Student: The target is the CBS domain of human H(+)/Cl(-) exchange transporter 4: MRPRRGEPPLSVLTQDSMTVEDVETLIKETDYNGFPVVVSRDSERLIGFAQRRELILAIKNARQRQE

The starting design is a 92-residue minibinder: SGLSPRQRAGVAHAKRTIRLMARNVGQLSRAFQKRLSAAGVSSLVETLAGSARARRVRRAHRRYLRRIDRASPRERDAVTRRFLRRLLRILA

The two are predicted to dock like this:
């Protein structure tokens, strides 16, 4: 997503590049309640929408699998 | 407006997300448009908790759900885009 002049970039999840660590960083650095999911930042093709609480749960489940 | 700084930031992010969805509507099935709208509305209502705007968003969404189910294939995308524009007006 290309921002308007003077606006920060849209906080999105990218299918092609994001790791669990990237998602954790997004959660720590923002307090938004939902995030669009795109194929890539360049394509900006919308493929989903993830709620913040869904991401937090998914991270928890992913970390528990590694234990 | 009565919104905290954090709520204002969340609303600004939501507005940008709504514009992104509006650009993509023509590439999405009716079912997918409905699913994304429901997830987005849930997050937006949470962001707006404690305000009259949250009730307006829920009401607009309920009306949209009735209309999109009855829309012809030719009208479907316009119905969704009109709903998204109404959300932007509520968030103004």
């Amino acid at each position: 997503m290309r921002p308007r002049r003077g606006e920060p970039p849209l906080s999105v999840l990218t299918q092609d590049s994001m790791t669990v660590e990237d998602v954790e960083t997004l959660i720590k650095e923002t307090d938004y309640n939902g995030f669009p999911v795109v194929v890539s930042r360049d394509s900006e093709r919308l493929i989903g929408f993830a709620q913040r609480r869904e991401l937090i749960l998914a991270i928890k489940n992913a970390r528990q699998r590694q234990e | 407006s009565g919104l905290s700084p954090r709520q204002r930031a969340g609303v600004a992010h939501a507005k940008r997300t709504i514009r992104l969805m509006a650009r993509n509507v023509g590439q999405l099935s009716r079912a997918f448009q409905k699913r994304l709208s429901a997830a987005g509305v849930s997050s937006l209502v949470e962001t707006l908790a404690g305000s009259a705007r949250a009730r307006r968003v829920r009401r607009a969404h309920r009306r949209y759900l009735r209309r999109i189910d009855r829309a012809s294939p030719r009208e479907r995308d316009a119905v969704t885009r009109r709903f998204l524009r109404r959300l932007l007006r509520i968030l103004a």

How does it sit?

Tutor: All structures and effects here come from computed predictions of the interface, not from measurement. The binder's first helix runs from target Asp31 past Leu10 and Pro36 to Glu44. Its second covers the target strand from Ile47 to Phe49 and reaches Asn33 and Arg53. Each design is compared with its parent, the best so far.

Student: Could E46D boost affinity?

Tutor: No, it probably reduces predicted binding. Binder Glu46 rests against target Asn33 and forms a salt bridge with Arg53. Aspartate keeps the charge but may fall short; no reliable pose emerges to confirm that.

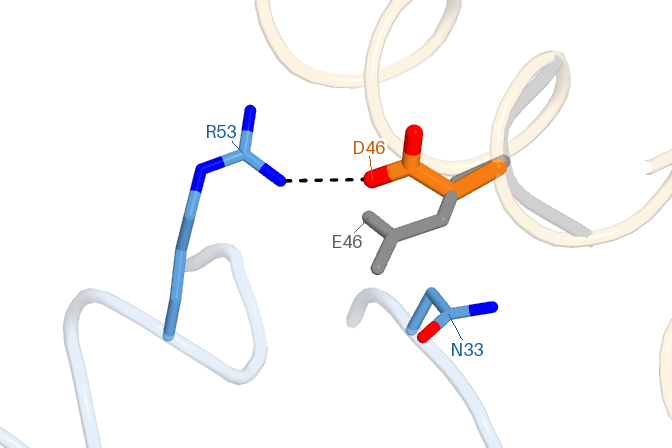
E46D near target Asn33 and Arg53, with the old side chain gray, the new one orange and target residues blue. Each close-up shows one of several predicted models, with close polar atoms joined by dashes; the discussion ignores those that don't recur across predictions.

Student: Do R23D, Q27W and A39T impair binding?

Tutor: Yes, predicted binding is impaired. In the parent, Arg23 pairs with target Glu44, Gln27 grazes target Arg45, and Ala39 meets target Phe49. Asp23 might repel Glu44, but the new placement is uncertain and the changes are not separated.

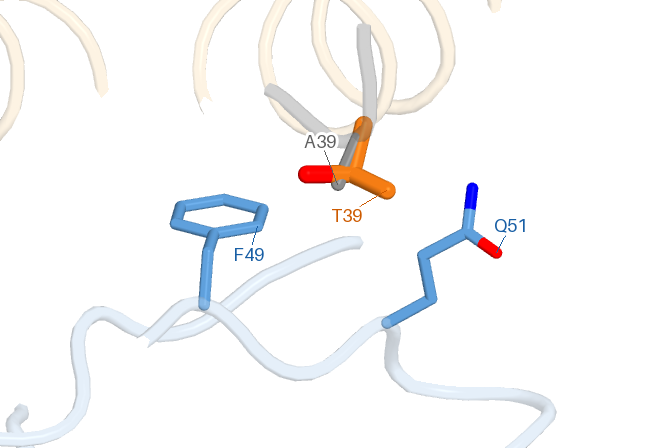
A39T beside target Phe49 and Gln51.

Student: Do M21F, G40L and S43V strengthen the hold?

Tutor: No, modelled binding stays roughly where it was. Binder Phe21 keeps the contact with target Leu46, and Leu40 only brushes target Phe49. Binder Val43 trades a hydrogen bond to target Asn33's backbone for added packing against Gly34 and Gln51.

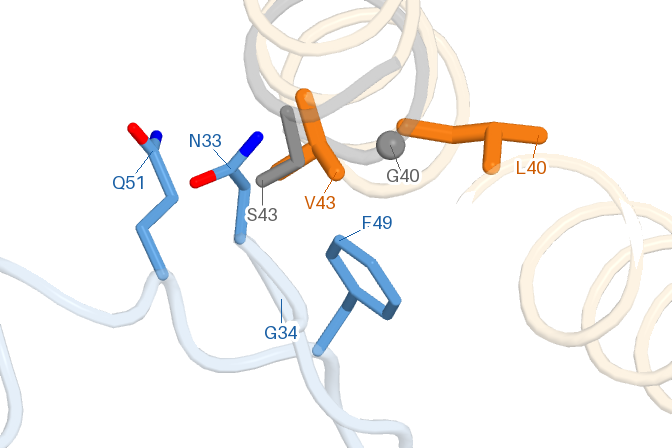
S43V and G40L with target Asn33, Gly34, Phe49 and Gln51.

Student: Could H13Q, N24R and G40F boost affinity?

Tutor: Yes, predicted binding rises greatly, and this becomes the parent. Binder Gln13 keeps histidine's hydrogen bond to target Ser11's backbone, with less packing. Binder Arg24 swaps a backbone bond at target Leu46 for bonds at target Ser43 and Glu44, plus a salt bridge to Glu44. Binder Phe40 lays a ring against target Phe49, which glycine hardly reached. Both charge pairing and aromatic packing plausibly help.

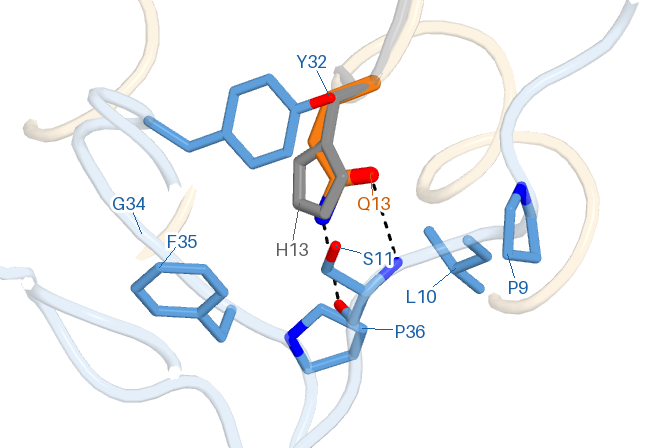
H13Q among target Leu10, Ser11, Tyr32 and Phe35.

Student: Do M21F, F40L and S43D impair binding?

Tutor: Yes, severely in the prediction, leaving no dependable pose. The binder loses its Phe40 ring, and its Ser43, which bonds to the backbone of target Asn33 and Gly34, becomes a charged residue that may fit poorly there.

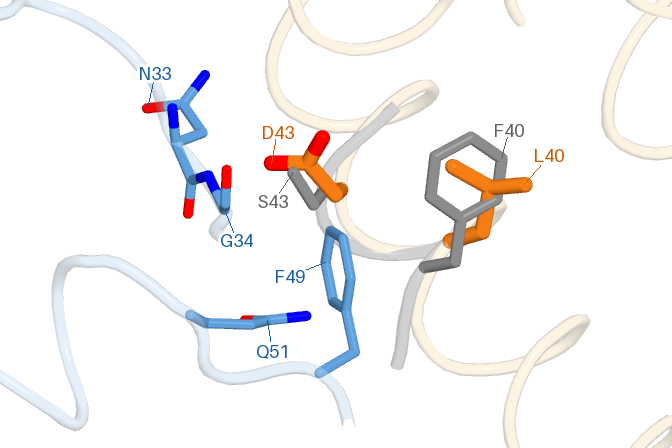
S43D and F40L with target Asn33, Gly34, Phe49 and Gln51.

Student: Do L20W, A39Y and S43V strengthen the hold?

Tutor: No, predicted binding gets far weaker. Binder Leu20 fits against target Leu10 and Pro36, and binder Ala39 against target Phe49. Large rings may crowd those spots, and valine lacks serine's hydroxyl, but the pose is too uncertain to tell.

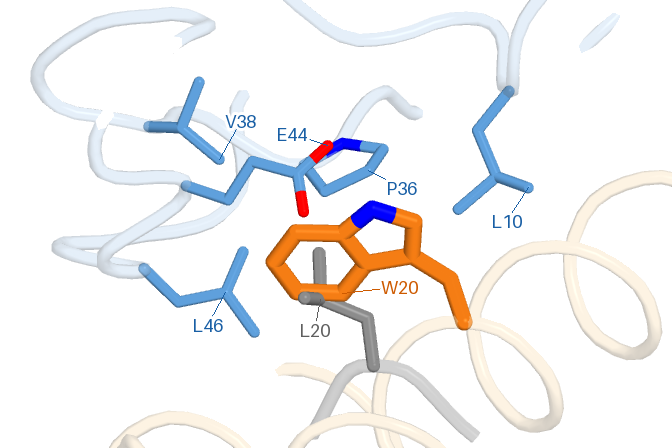
L20W among target Leu10, Pro36, Val38, Glu44 and Leu46.

Student: Could R24H boost affinity?

Tutor: No, it is expected to reduce binding sharply. Histidine still bonds to target Glu44's backbone, but loses the salt bridge and the bond to target Ser43. This lone change suggests that arginine's reach and charge matter at this loop.

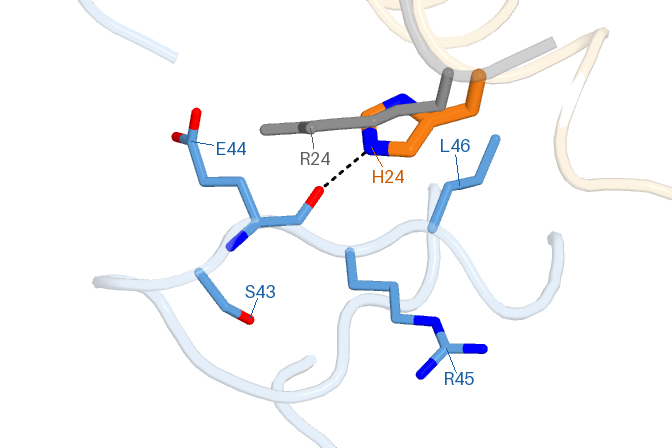
R24H beside target Ser43, Glu44, Arg45 and Leu46.

Student: Do F40Q, E46Q and T47N impair binding?

Tutor: Yes, computed binding suffers badly, and the placement is unreliable. The changes remove the ring facing target Phe49, the charge facing Arg53 and the hydroxyl bonding to Asn33. Any of these could contribute.

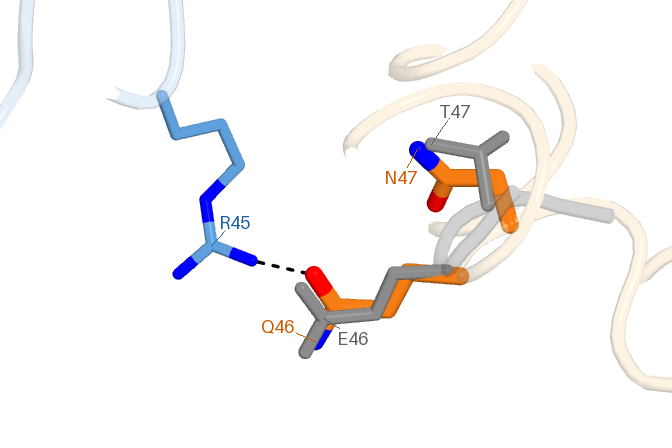
E46Q and T47N near target Arg45, with the old binder laid onto the new pose.

Student: Do A9Y, R16L and S43Q strengthen the hold?

Tutor: No, modelled binding is much weaker, with no trustworthy pose. In the parent, Ala9 skims target Tyr32 and Arg16 lies against target Leu10. Glutamine may be too long for binder Ser43's backbone bonds, though no change is isolated.

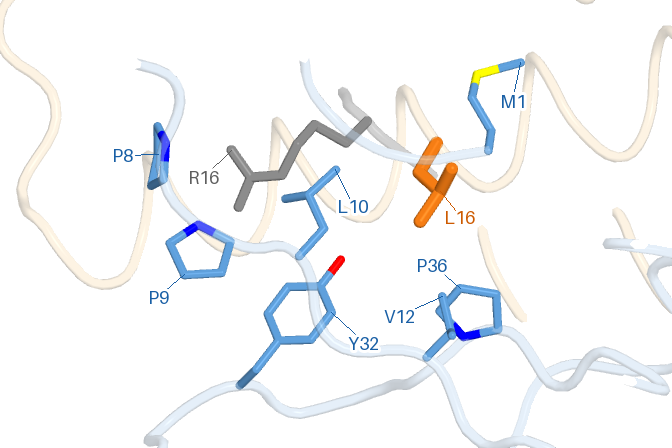
R16L near target Pro8, Pro9, Leu10 and Tyr32.

Student: Could R74A boost affinity?

Tutor: No, predicted binding slips slightly. This position, in the binder's fourth helix, has no lasting target contact with either side chain. Binder Leu36 loses touch with target Leu46, but the link is unexplained.

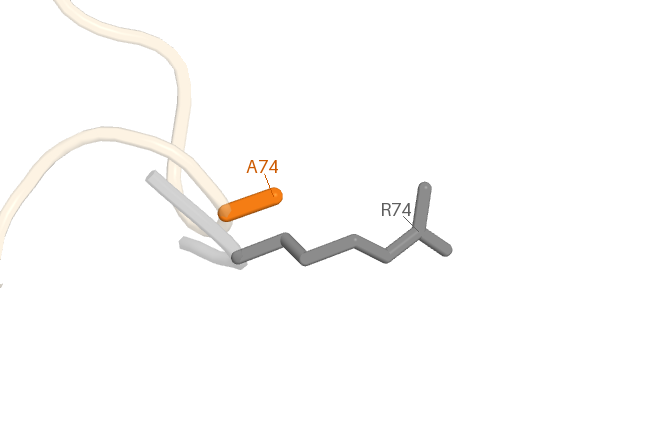
R74A, with no target residue close enough to draw.

Student: Do R16E, F32M and F40L impair binding?

Tutor: Yes, the predicted loss is large. Binder Glu16 still meets target Leu10, but Met32 gives up phenylalanine's packing along target Leu46, Ile47 and Gly48, and binder Leu40 scarcely reaches target Phe49. Binder Leu20 also leaves target Leu10 and Pro36. Thinner hydrophobic cover is a plausible cause.

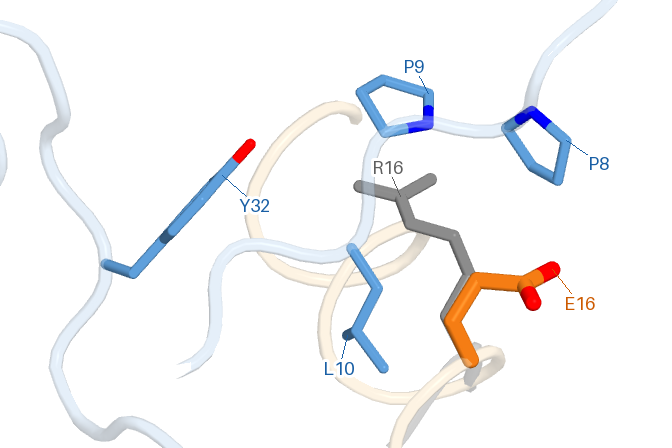
R16E beside target Pro8, Pro9, Leu10 and Tyr32.

Student: Do R16A, Q27G and R74A strengthen the hold?

Tutor: Yes, slightly in the model, and all three carry forward. Binder Ala16 still touches target Leu10, so a long side chain seems unnecessary. Binder positions 27 and 74 make no stable target contact before or after, and the contacts leave the gain unexplained.

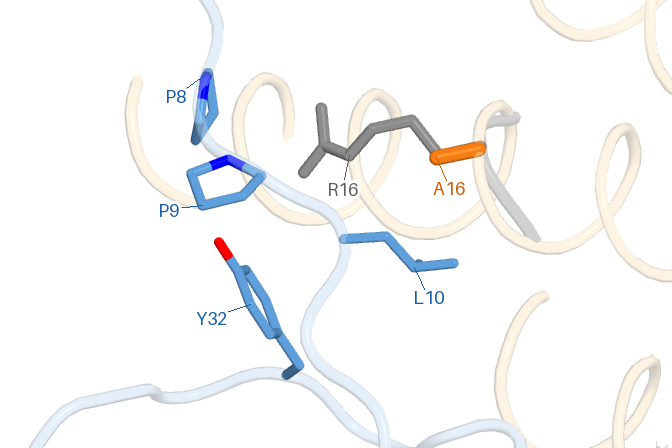
R16A beside target Pro8, Pro9, Leu10 and Tyr32.

Student: Could L36W boost affinity?

Tutor: Yes, a slight boost is predicted, making this the parent. Tryptophan keeps leucine's packing against target Leu46, Gly48 and Phe49 and adds a hydrogen bond to Gly48's backbone. Its ring NH, a donor leucine lacks, may account for the gain.

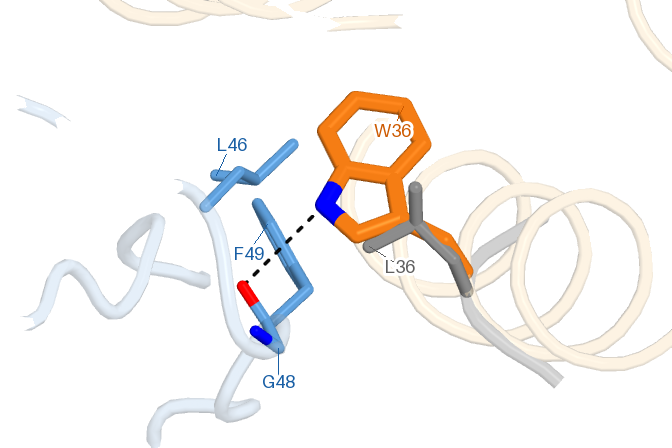
L36W against target Leu46, Gly48 and Phe49.

Student: Do Q13H, R24Q and F40L impair binding?

Tutor: Yes, predicted binding falls. Binder His13 packs more widely but drops glutamine's bond to target Gly34. Binder Gln24 bonds to the target backbone without the Glu44 salt bridge, while binder Leu40 still meets target Phe49. Binder Leu20 also loses packing, so the cause may be shared.

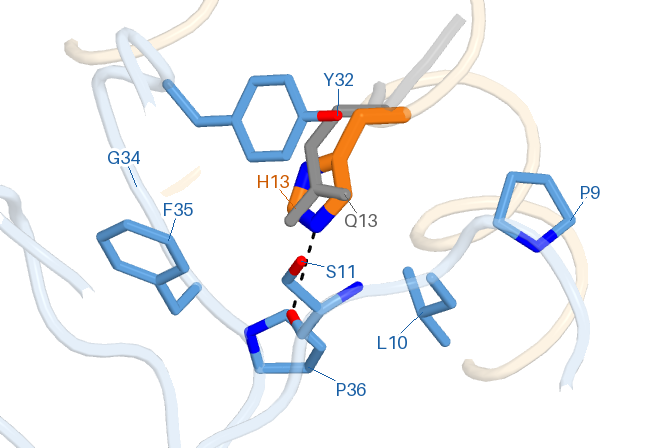
Q13H among target Leu10, Ser11, Tyr32, Gly34 and Phe35.

Student: Does A16V strengthen the hold?

Tutor: No, computed binding gets far weaker. Valine still touches target Leu10, but binder Arg6 loses its salt bridge to target Asp31, and binder Gln13 loses packing with target Ser11 and its bond to Gly34. The branched side chain may shift how the helix sits.

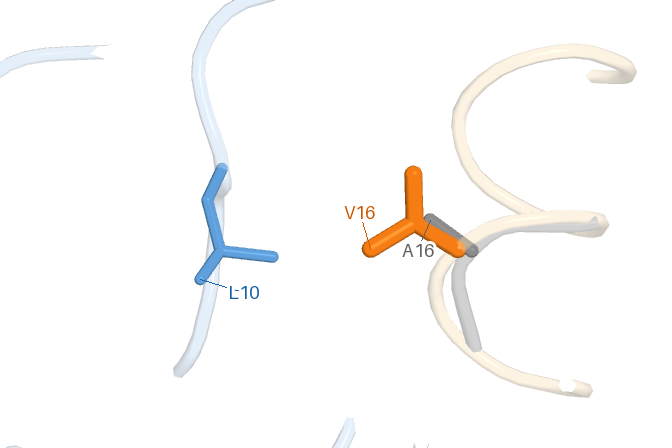
A16V beside target Leu10.

Student: Could E46W boost affinity?

Tutor: No, a steep drop is predicted. Tryptophan stays against target Asn33 but cannot form the Arg53 salt bridge, and binder Gln13 and Trp36 lose their bonds to target Gly34 and Gly48, respectively. Bulk seems a poor substitute for that charge pair.

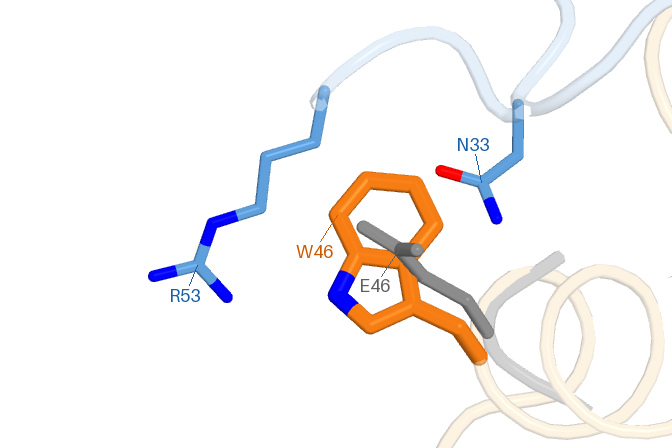
E46W near target Asn33 and Arg53.

Student: Which design is best overall?

Tutor: The one carrying H13Q, R16A, N24R, Q27G, L36W, G40F and R74A. It has a confidently modelled interface and is predicted to bind far better than the start: SGLSPRQRAGVAQAKATIRLMARRVGGLSRAFQKRWSAAFVSSLVETLAGSARARRVRRAHRRYLRRIDRASPAERDAVTRRFLRRLLRILA

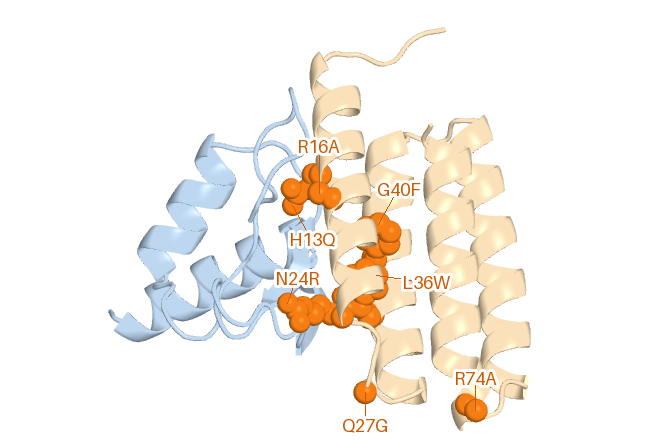
The final complex, with the target pale blue, the binder pale orange and side chains that differ from the start as orange spheres.

Student: What does this target want from a binder?

Tutor: The predictions favor a hydrophobic center with polar anchors around it. Aromatic residues at binder positions 32, 36 and 40 cover target Leu46 through Phe49, while binder Leu20 covers target Leu10 and Pro36. Of these, only Trp36 has support from a single change.

The clearest anchors are binder Arg24, long and positive against target Glu44, and binder Glu46, long and negative against target Arg53. Binder Gln13 and Ser43 offer neutral hydrogen bonds to the target backbone, though valine at 43 is tolerated in one combination. Binder position 16 does well with a small alanine.

The predictions argue against valine at binder position 16, histidine at 24, and tryptophan or probably aspartate at 46. Less firmly, because those changes come in groups, they discourage removing the rings at 32 and 40, adding bulk at 20 and 39, or placing acids at 23 and 43.